Nanobody variants against a Bacillales glutaredoxin domain-containing protein

The target is a glutaredoxin domain-containing protein from Bacillales.

Target sequence: MKLYTKTICPKCLWVKSELENAGLAADLVNIDHDEEAKQAIVNAGFLSVPVLEADGKMIGDVKEIVSHIELIAQ

Starting nanobody, numbered sequentially along the chain: QVQLVESGGGLVQAGGSLRLSCAASGFVSNIIHMGWYRQAPGKQRELVAAIFSDGFTPYADFVEGRFTISRGNAKNTVYLQMNSLSVEDTAVYYCATLVLLAPEVTRSYWGQGTQVTVSS

Modelled complex:
Amino acid sequence: MKLYTKTICPKCLWVKSELENAGLAADLVNIDHDEEAKQAIVNAGFLSVPVLEADGKMIGDVKEIVSHIELIAQ
Amino acid sequence: QVQLVESGGGLVQAGGSLRLSCAASGFVSNIIHMGWYRQAPGKQRELVAAIFSDGFTPYADFVEGRFTISRGNAKNTVYLQMNSLSVEDTAVYYCATLVLLAPEVTRSYWGQGTQVTVSS
């Protein structure tokens, strides 16, 4: 899994914490320092972070991301 | 260290209401959010609602407009007003907070939980 983040992002910190509490790993990508990653989420239709990429799918609503983490942690 | 104390749980008939309270004590600066999770027997803990310092309030889909999270004037207290309760809402409800300790370093704190039981 990959988590797209930015500097100073409270929602991103929450998603990171939810992943850690679930014992799940994700590669963190800060789009403030990675123009290709920023373009990737823009091309997928996302204007903000966090964005979670899992199994070739992107999820860009923080509530939906947390719900997804809860589902796969079962 | 942060300590969280929940109150307001109990037994209620279906269609009824409860108000949960969570008071935080100790060092409570740099709170990212406070919120409520629940866990029914044999099920995984799930988000109910959270409130961020900027006022963003995500609710789980199963809430369906029945619950409202709010912050108290004392600033270290959050409330969960639960209306139109059903048997499916029976669970232990936990207060939790996410605190920023340093750049990119956070810690979660959890209460002991309060039982909510909804009878039909």
């Amino acid at each position: 899994m990959k988590l797209y983040t930015k500097t100073i992002c409270p929602k991103c910190l929450w998603v990171k914490s939810e992943l850690e509490n679930a014992g799940l790993a994700a590669d963190l990508v800060n789009i403030d320092h990675d123009e290709e990653a920023k373009q990737a989420i823009v091309n997928a239709g996302f204007l903000s972070v966090p964005v979670l990429e899992a199994d070739g799918k992107m999820i860009g609503d923080v509530k939906e991301i947390v719900s997804h983490i809860e589902l796969i942690a079962q | 260290q942060v300590q969280l104390v929940e109150s307001g749980g109990g037994l209620v008939q279906a269609g009824g209401s409860l108000r949960l309270s969570c008071a935080a004590s100790g060092f409570v600066s740099n709170i990212i959010h406070m919120g409520w999770y629940r866990q029914a027997p044999g099920k995984q803990r799930e988000l109910v609602a959270a409130i961020f310092s900027d006022g963003f309030t995500p609710y789980a889909d199963f809430v369906e407009g029945r619950f409202t999270i709010s912050r108290g004037n004392a600033k270290n207290t959050v409330y969960l007003q639960m209306n139109s309760l059903s048997v499916e809402d029976t669970a232990v409800y936990y207060c939790a907070t996410l605190v920023l300790l340093a750049p990119e370093v956070t810690r979660s704190y959890w209460g002991q939980g309060t039982q909510v039981t909804v009878s039909s």

All structures and binding outcomes here are computational predictions, and none has been measured.

The first step pairs I32W in the nanobody's CDR1 with F52M in CDR2. Ile32 rests on the target's Pro10 and Leu13, and Phe52 on its Pro10, Lys11 and Trp14. Predicted binding is greatly reduced, and the starting sequence remains the working design. The variant cannot be placed reliably on the target. Added bulk at 32, loss of the ring at 52, or both could be responsible.

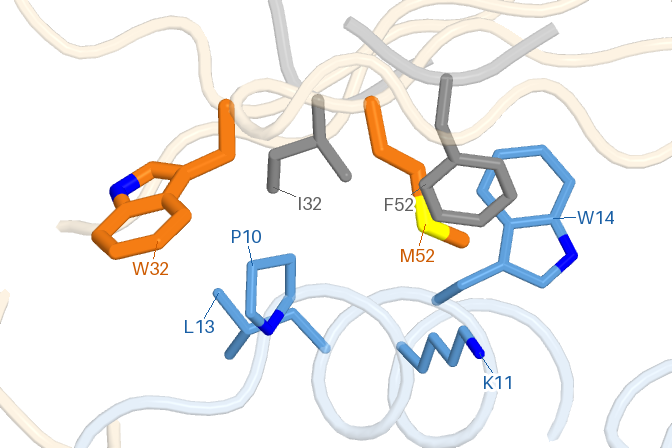
I32W and F52M beside target Pro10, Lys11, Leu13 and Trp14, with old side chains gray, new ones orange and target residues blue. Throughout, dashed lines are the polar contacts of just the one model drawn; the description keeps to bonds found in a majority of the models.

Step two combines H33M in CDR1 with S108Q in CDR3. His33 lies against target Trp14 and hydrogen bonds to it, while Ser108 hydrogen bonds to target Ser17. The variant is a better predicted binder and becomes the working design. Met33 still touches Trp14, without the hydrogen bond, and the nanobody's Ala50 now meets that ring too. Gln108 hydrogen bonds to target Asn21. Flexible methionine may fit the indole more closely, and glutamine reaches farther than serine, but neither swap can be credited alone.

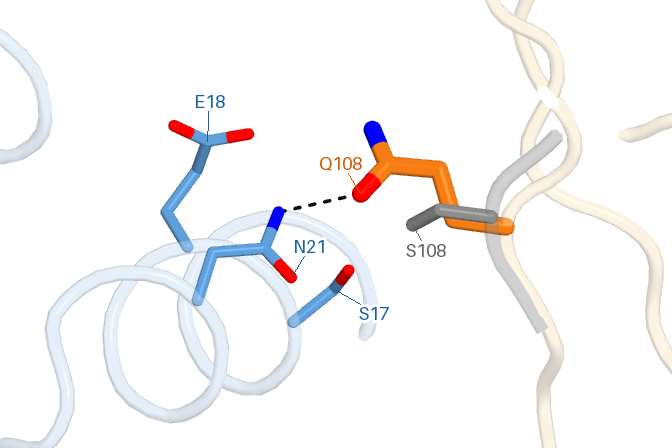
S108Q with target Ser17, Glu18 and Asn21.

Next come I32M and F56E together. Ile32 contacts target Pro10 and Leu13, and Phe56 in CDR2 leans on target Lys11 and Val62. Predicted affinity falls sharply, so neither swap is kept. No dependable binding pose emerges. A carboxylate may be costly beside nonpolar Val62, even with a lysine nearby, though the methionine could also contribute.

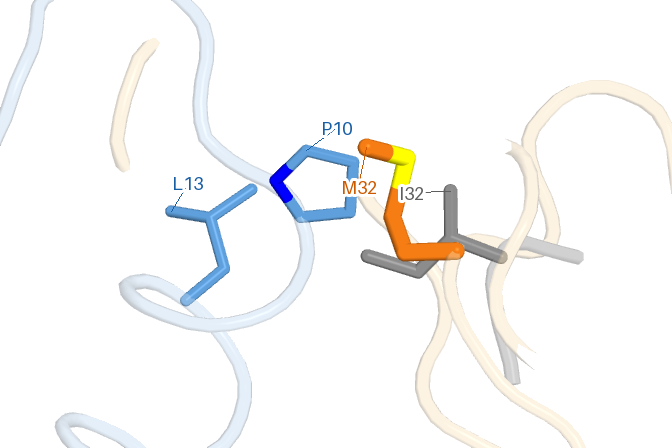
I32M next to target Pro10 and Leu13.

The fourth step, F52Y, adds a hydroxyl to the ring that sits against target Pro10, Lys11 and Trp14. This is a much poorer predicted binder, and Phe52 stays. The modelled complex is too uncertain to supply contacts. One possibility is that the site has neither room nor a hydrogen-bonding partner for the hydroxyl.

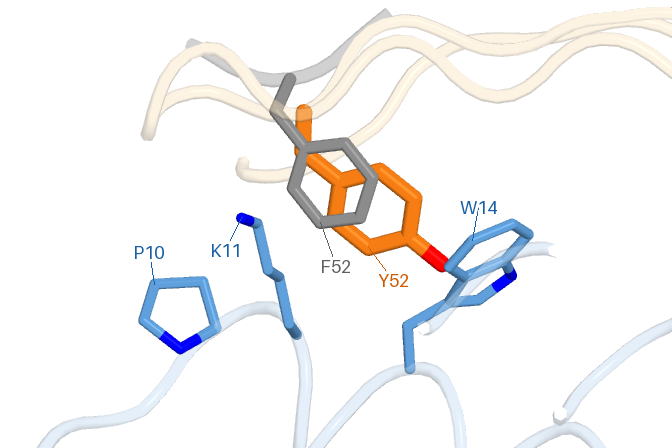
F52Y overlaid on the working design's pose, with target Pro10, Lys11 and Trp14.

Step five makes F56Y and L98I. Phe56 touches target Lys11 and Val62, while Leu98 in CDR3 lies against target Leu13 and Trp14. The pair is far inferior by the score and is dropped. Its position on the target is unresolved, leaving it unclear whether the added hydroxyl, the altered branching or both upset the fit.

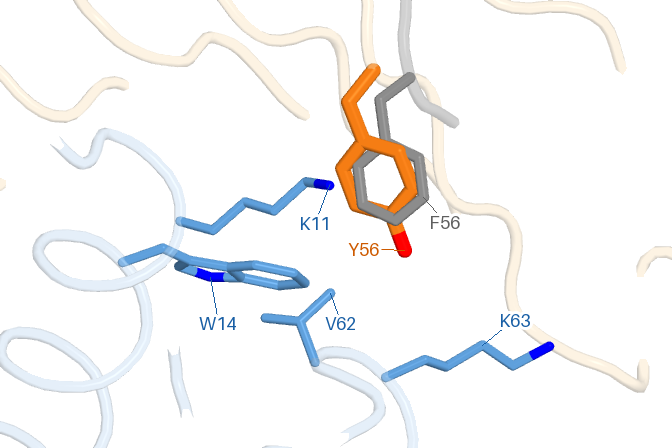
F56Y among target Lys11, Trp14, Val62 and Lys63.

With F52E, an acid replaces the ring that contacts target Pro10, Lys11 and Trp14. Predicted affinity falls a long way, and the swap is set aside. There is no trustworthy pose to inspect. Any attraction to Lys11 probably fails to repay the loss of a broad nonpolar surface against the proline and tryptophan.

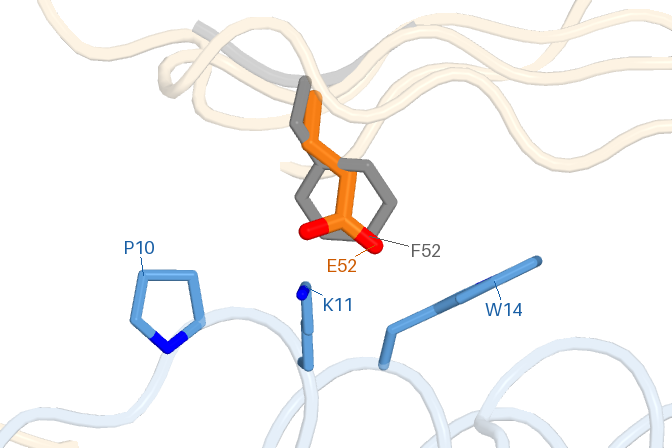
F52E superimposed on the working design's pose, near target Pro10, Lys11 and Trp14.

Step seven joins I32P with F56I, changing the residue on target Pro10 and Leu13 and the one on target Lys11 and Val62, respectively. The result is a far poorer predicted binder, so the working design stands. The variant finds no convincing placement. Proline may distort CDR1, and isoleucine may not cover what the phenyl ring did, but their effects cannot be separated.

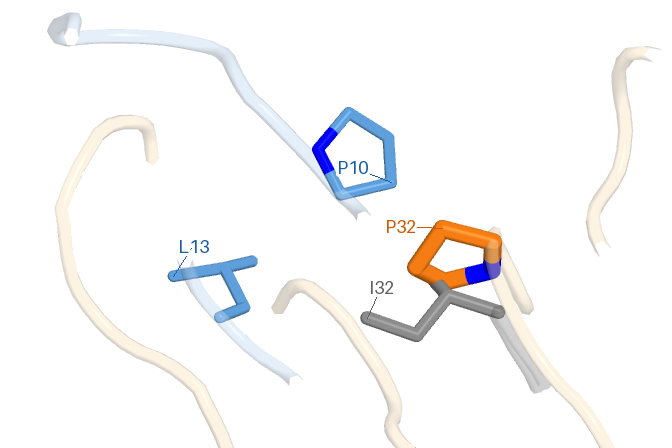
I32P beside target Pro10 and Leu13.

Step eight makes L98I alone, at the leucine touching target Leu13 and Trp14. Predicted binding is severely reduced, and Leu98 is retained. The bound arrangement is again uncertain. These side chains match in size, so shape is the likely cause: isoleucine branches closer to the backbone. This swap could account for the fifth step's result, which leaves the effect of F56Y unknown.

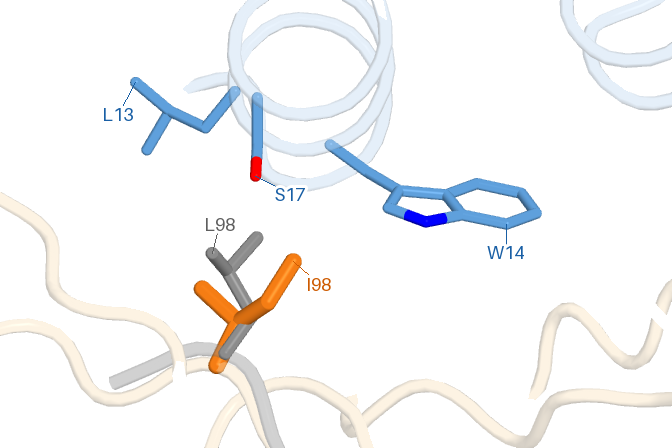
L98I overlaid on the working design's pose, with target Leu13, Trp14 and Ser17.

F56W enlarges the aromatic side chain resting on target Lys11 and Val62. The variant is inferior by the score and is not carried forward. Trp56 keeps those contacts and reaches target Trp14, while the nanobody's Glu104 gains a hydrogen bond to the backbone of target Ile8. These additions do not explain the decline, although the larger ring may fit less comfortably.

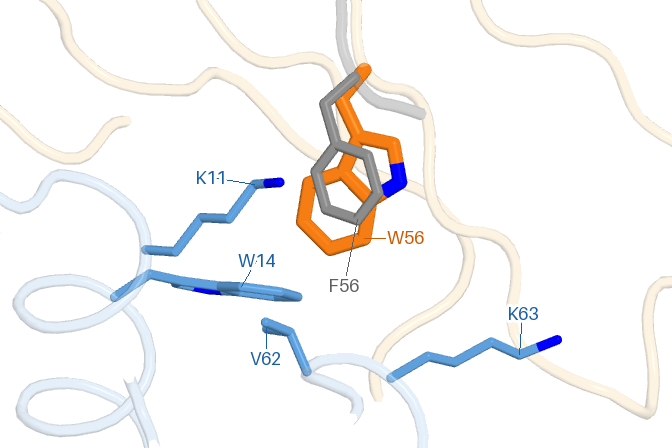
F56W with target Lys11, Trp14, Val62 and Lys63.

The tenth step is T106I in CDR3, where threonine touches target Leu13. Predicted affinity falls, so Thr106 remains. Isoleucine also touches Leu13, but the nanobody's Gln44 loses contact with target Gln74, and its Ala50 with target Trp14. Although isoleucine is chemically a natural neighbor for leucine, its extra bulk may shift the nanobody enough to loosen other parts of the interface.

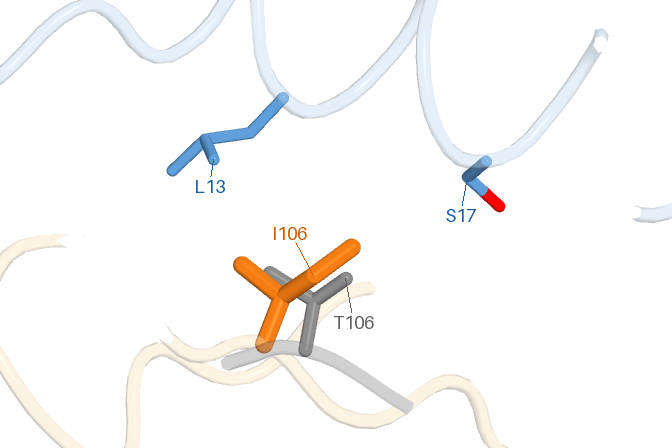
T106I near target Leu13 and Ser17.

F56P puts proline in place of the ring lying on target Lys11 and Val62. By the score this variant is far inferior, and the working design keeps Phe56. No reliable complex is predicted. Proline has little reach and restricts the backbone, so it may both remove packing and reshape CDR2.

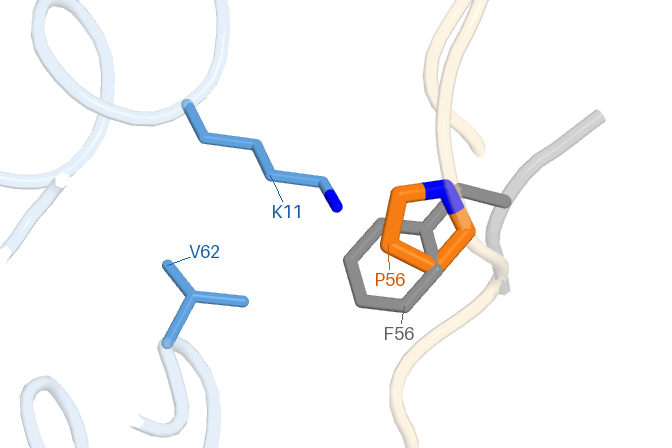
F56P placed on the working design's pose, beside target Lys11 and Val62.

Step twelve, M33F, changes the methionine that lies against target Trp14. Predicted binding is reduced, and Met33 stays. Phe33 still meets Trp14, and the backbone of nanobody Tyr59 gains a hydrogen bond to target Lys63, but nanobody Ala50 no longer touches Trp14. A rigid ring may leave less room than methionine for neighbors to close around the indole.

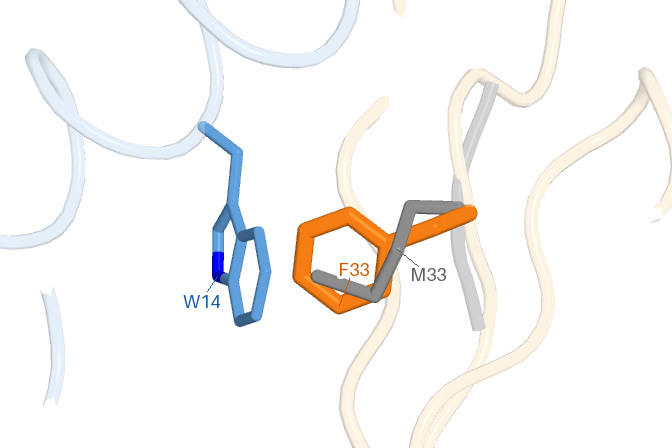
M33F beside target Trp14.

P58V replaces a CDR2 proline that contacts target Trp14 and Lys63. Predicted affinity rises, and Val58 joins Met33 and Gln108 in the working design. Valine touches the same target residues, so the contacts offer no direct explanation. It may fill the space better or let the backbone relax once the proline ring is gone.

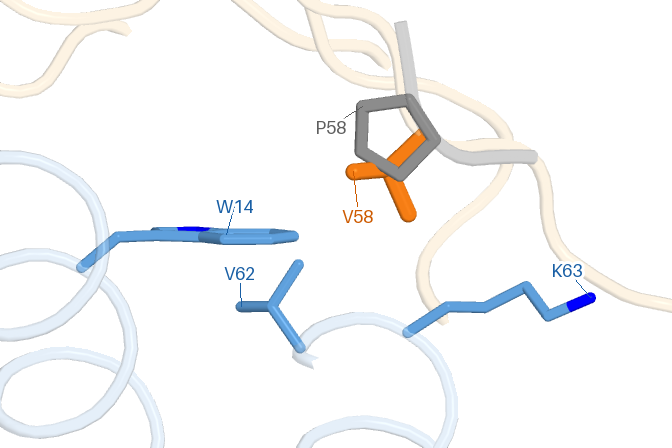
P58V with target Trp14, Val62 and Lys63.

Step fourteen makes F52M by itself, removing the ring from target Pro10, Lys11 and Trp14. The variant is a much poorer predicted binder than the working design and is discarded. Its docking is too doubtful to interpret. Nonpolar character alone appears insufficient here, and the flat shape of phenylalanine probably matters. The first step's loss therefore need not have come from I32W.

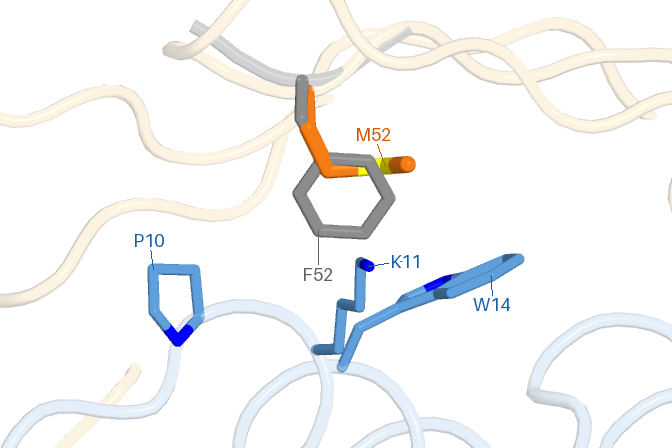
F52M superimposed on the working design's pose, with target Pro10, Lys11 and Trp14.

F52D substitutes a short acid for the same ring against target Pro10, Lys11 and Trp14. Predicted affinity falls steeply, leaving Phe52 in place. This variant does have an interpretable pose, in which Asp52 forms a salt bridge with Lys11 and touches Trp14. The nanobody's Tyr37 trades its hydrogen bond to Trp14 for one to target Asn21, and its Leu47 comes away from Trp14 and target Val66. Meanwhile its Phe56 reaches Trp14 and its Val58 reaches Val66. The charge pair seemingly cannot make up for the missing ring and the disturbed framework contacts.

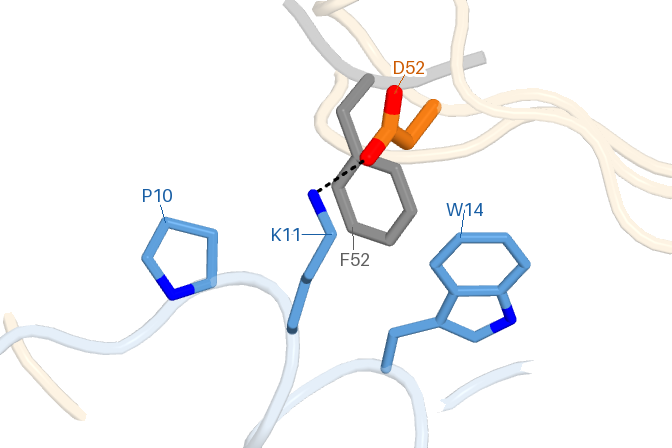
F52D among target Pro10, Lys11 and Trp14.

Step sixteen is Q108R, at the glutamine that hydrogen bonds to target Ser17 and Asn21 in the current working design. Predicted binding is improved, and the swap is kept. Arg108 lies against Ser17, hydrogen bonds to it and forms a salt bridge with target Glu18. Elsewhere, nanobody Gln44 gains a hydrogen bond to the backbone of target Ala73, while nanobody Glu46 comes near the like charge of target Glu70. The likely benefit is a long, positive side chain that reaches the acid on this helix while still engaging the serine.

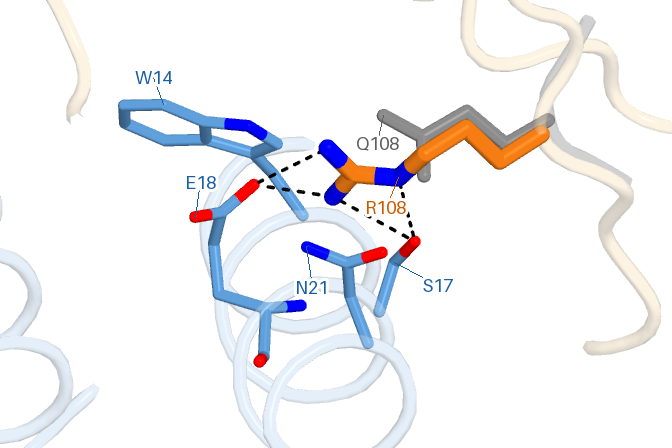
Q108R with target Trp14, Ser17, Glu18 and Asn21.

The best design of the series carries H33M, P58V and S108R relative to the start. It is a far better predicted binder than the starting nanobody, and its interface is modelled with confidence.

Final sequence: QVQLVESGGGLVQAGGSLRLSCAASGFVSNIIMMGWYRQAPGKQRELVAAIFSDGFTVYADFVEGRFTISRGNAKNTVYLQMNSLSVEDTAVYYCATLVLLAPEVTRRYWGQGTQVTVSS

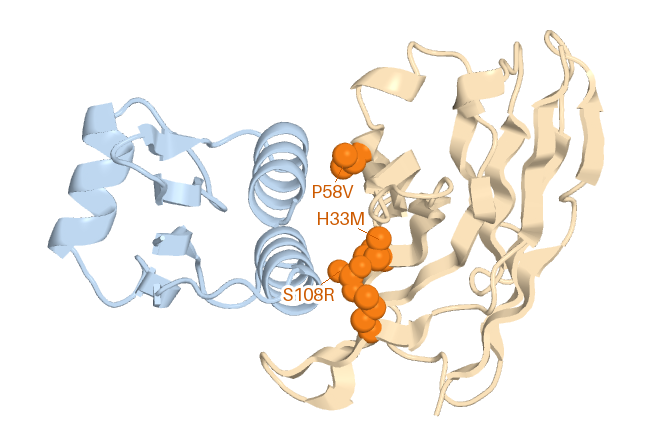
The whole final complex, with the target pale blue, the nanobody pale orange and side chains that differ from the start as orange spheres.

The predictions favor a binder that surrounds target Trp14 with closely fitting nonpolar side chains, here Met33, Leu47, Ala50, Phe52, Val58 and Leu98. Nanobody position 52 appears to need phenylalanine, since tyrosine, methionine and both acids each bring a large predicted loss, as does isoleucine in place of Leu98. Methionine is preferred to phenylalanine at 33, and valine to proline at 58. Phe56 suits target Lys11 and Val62 better than tryptophan or proline, and Thr106 is preferred to isoleucine beside target Leu13. Ile32 rests on target Pro10, but it is never changed alone, so its requirements remain open.

Around this core, the favored design has polar partners for the target's helices: Arg108 for target Ser17 and Glu18, and the unvaried framework residues Tyr37 for target Trp14 and Glu18 and Asp61 for target Lys63. The predictions argue against trading aromatic packing for a charge pair, adding bulk at binder positions 33, 56 or 106, and assuming that a chemically similar residue will fit the same space.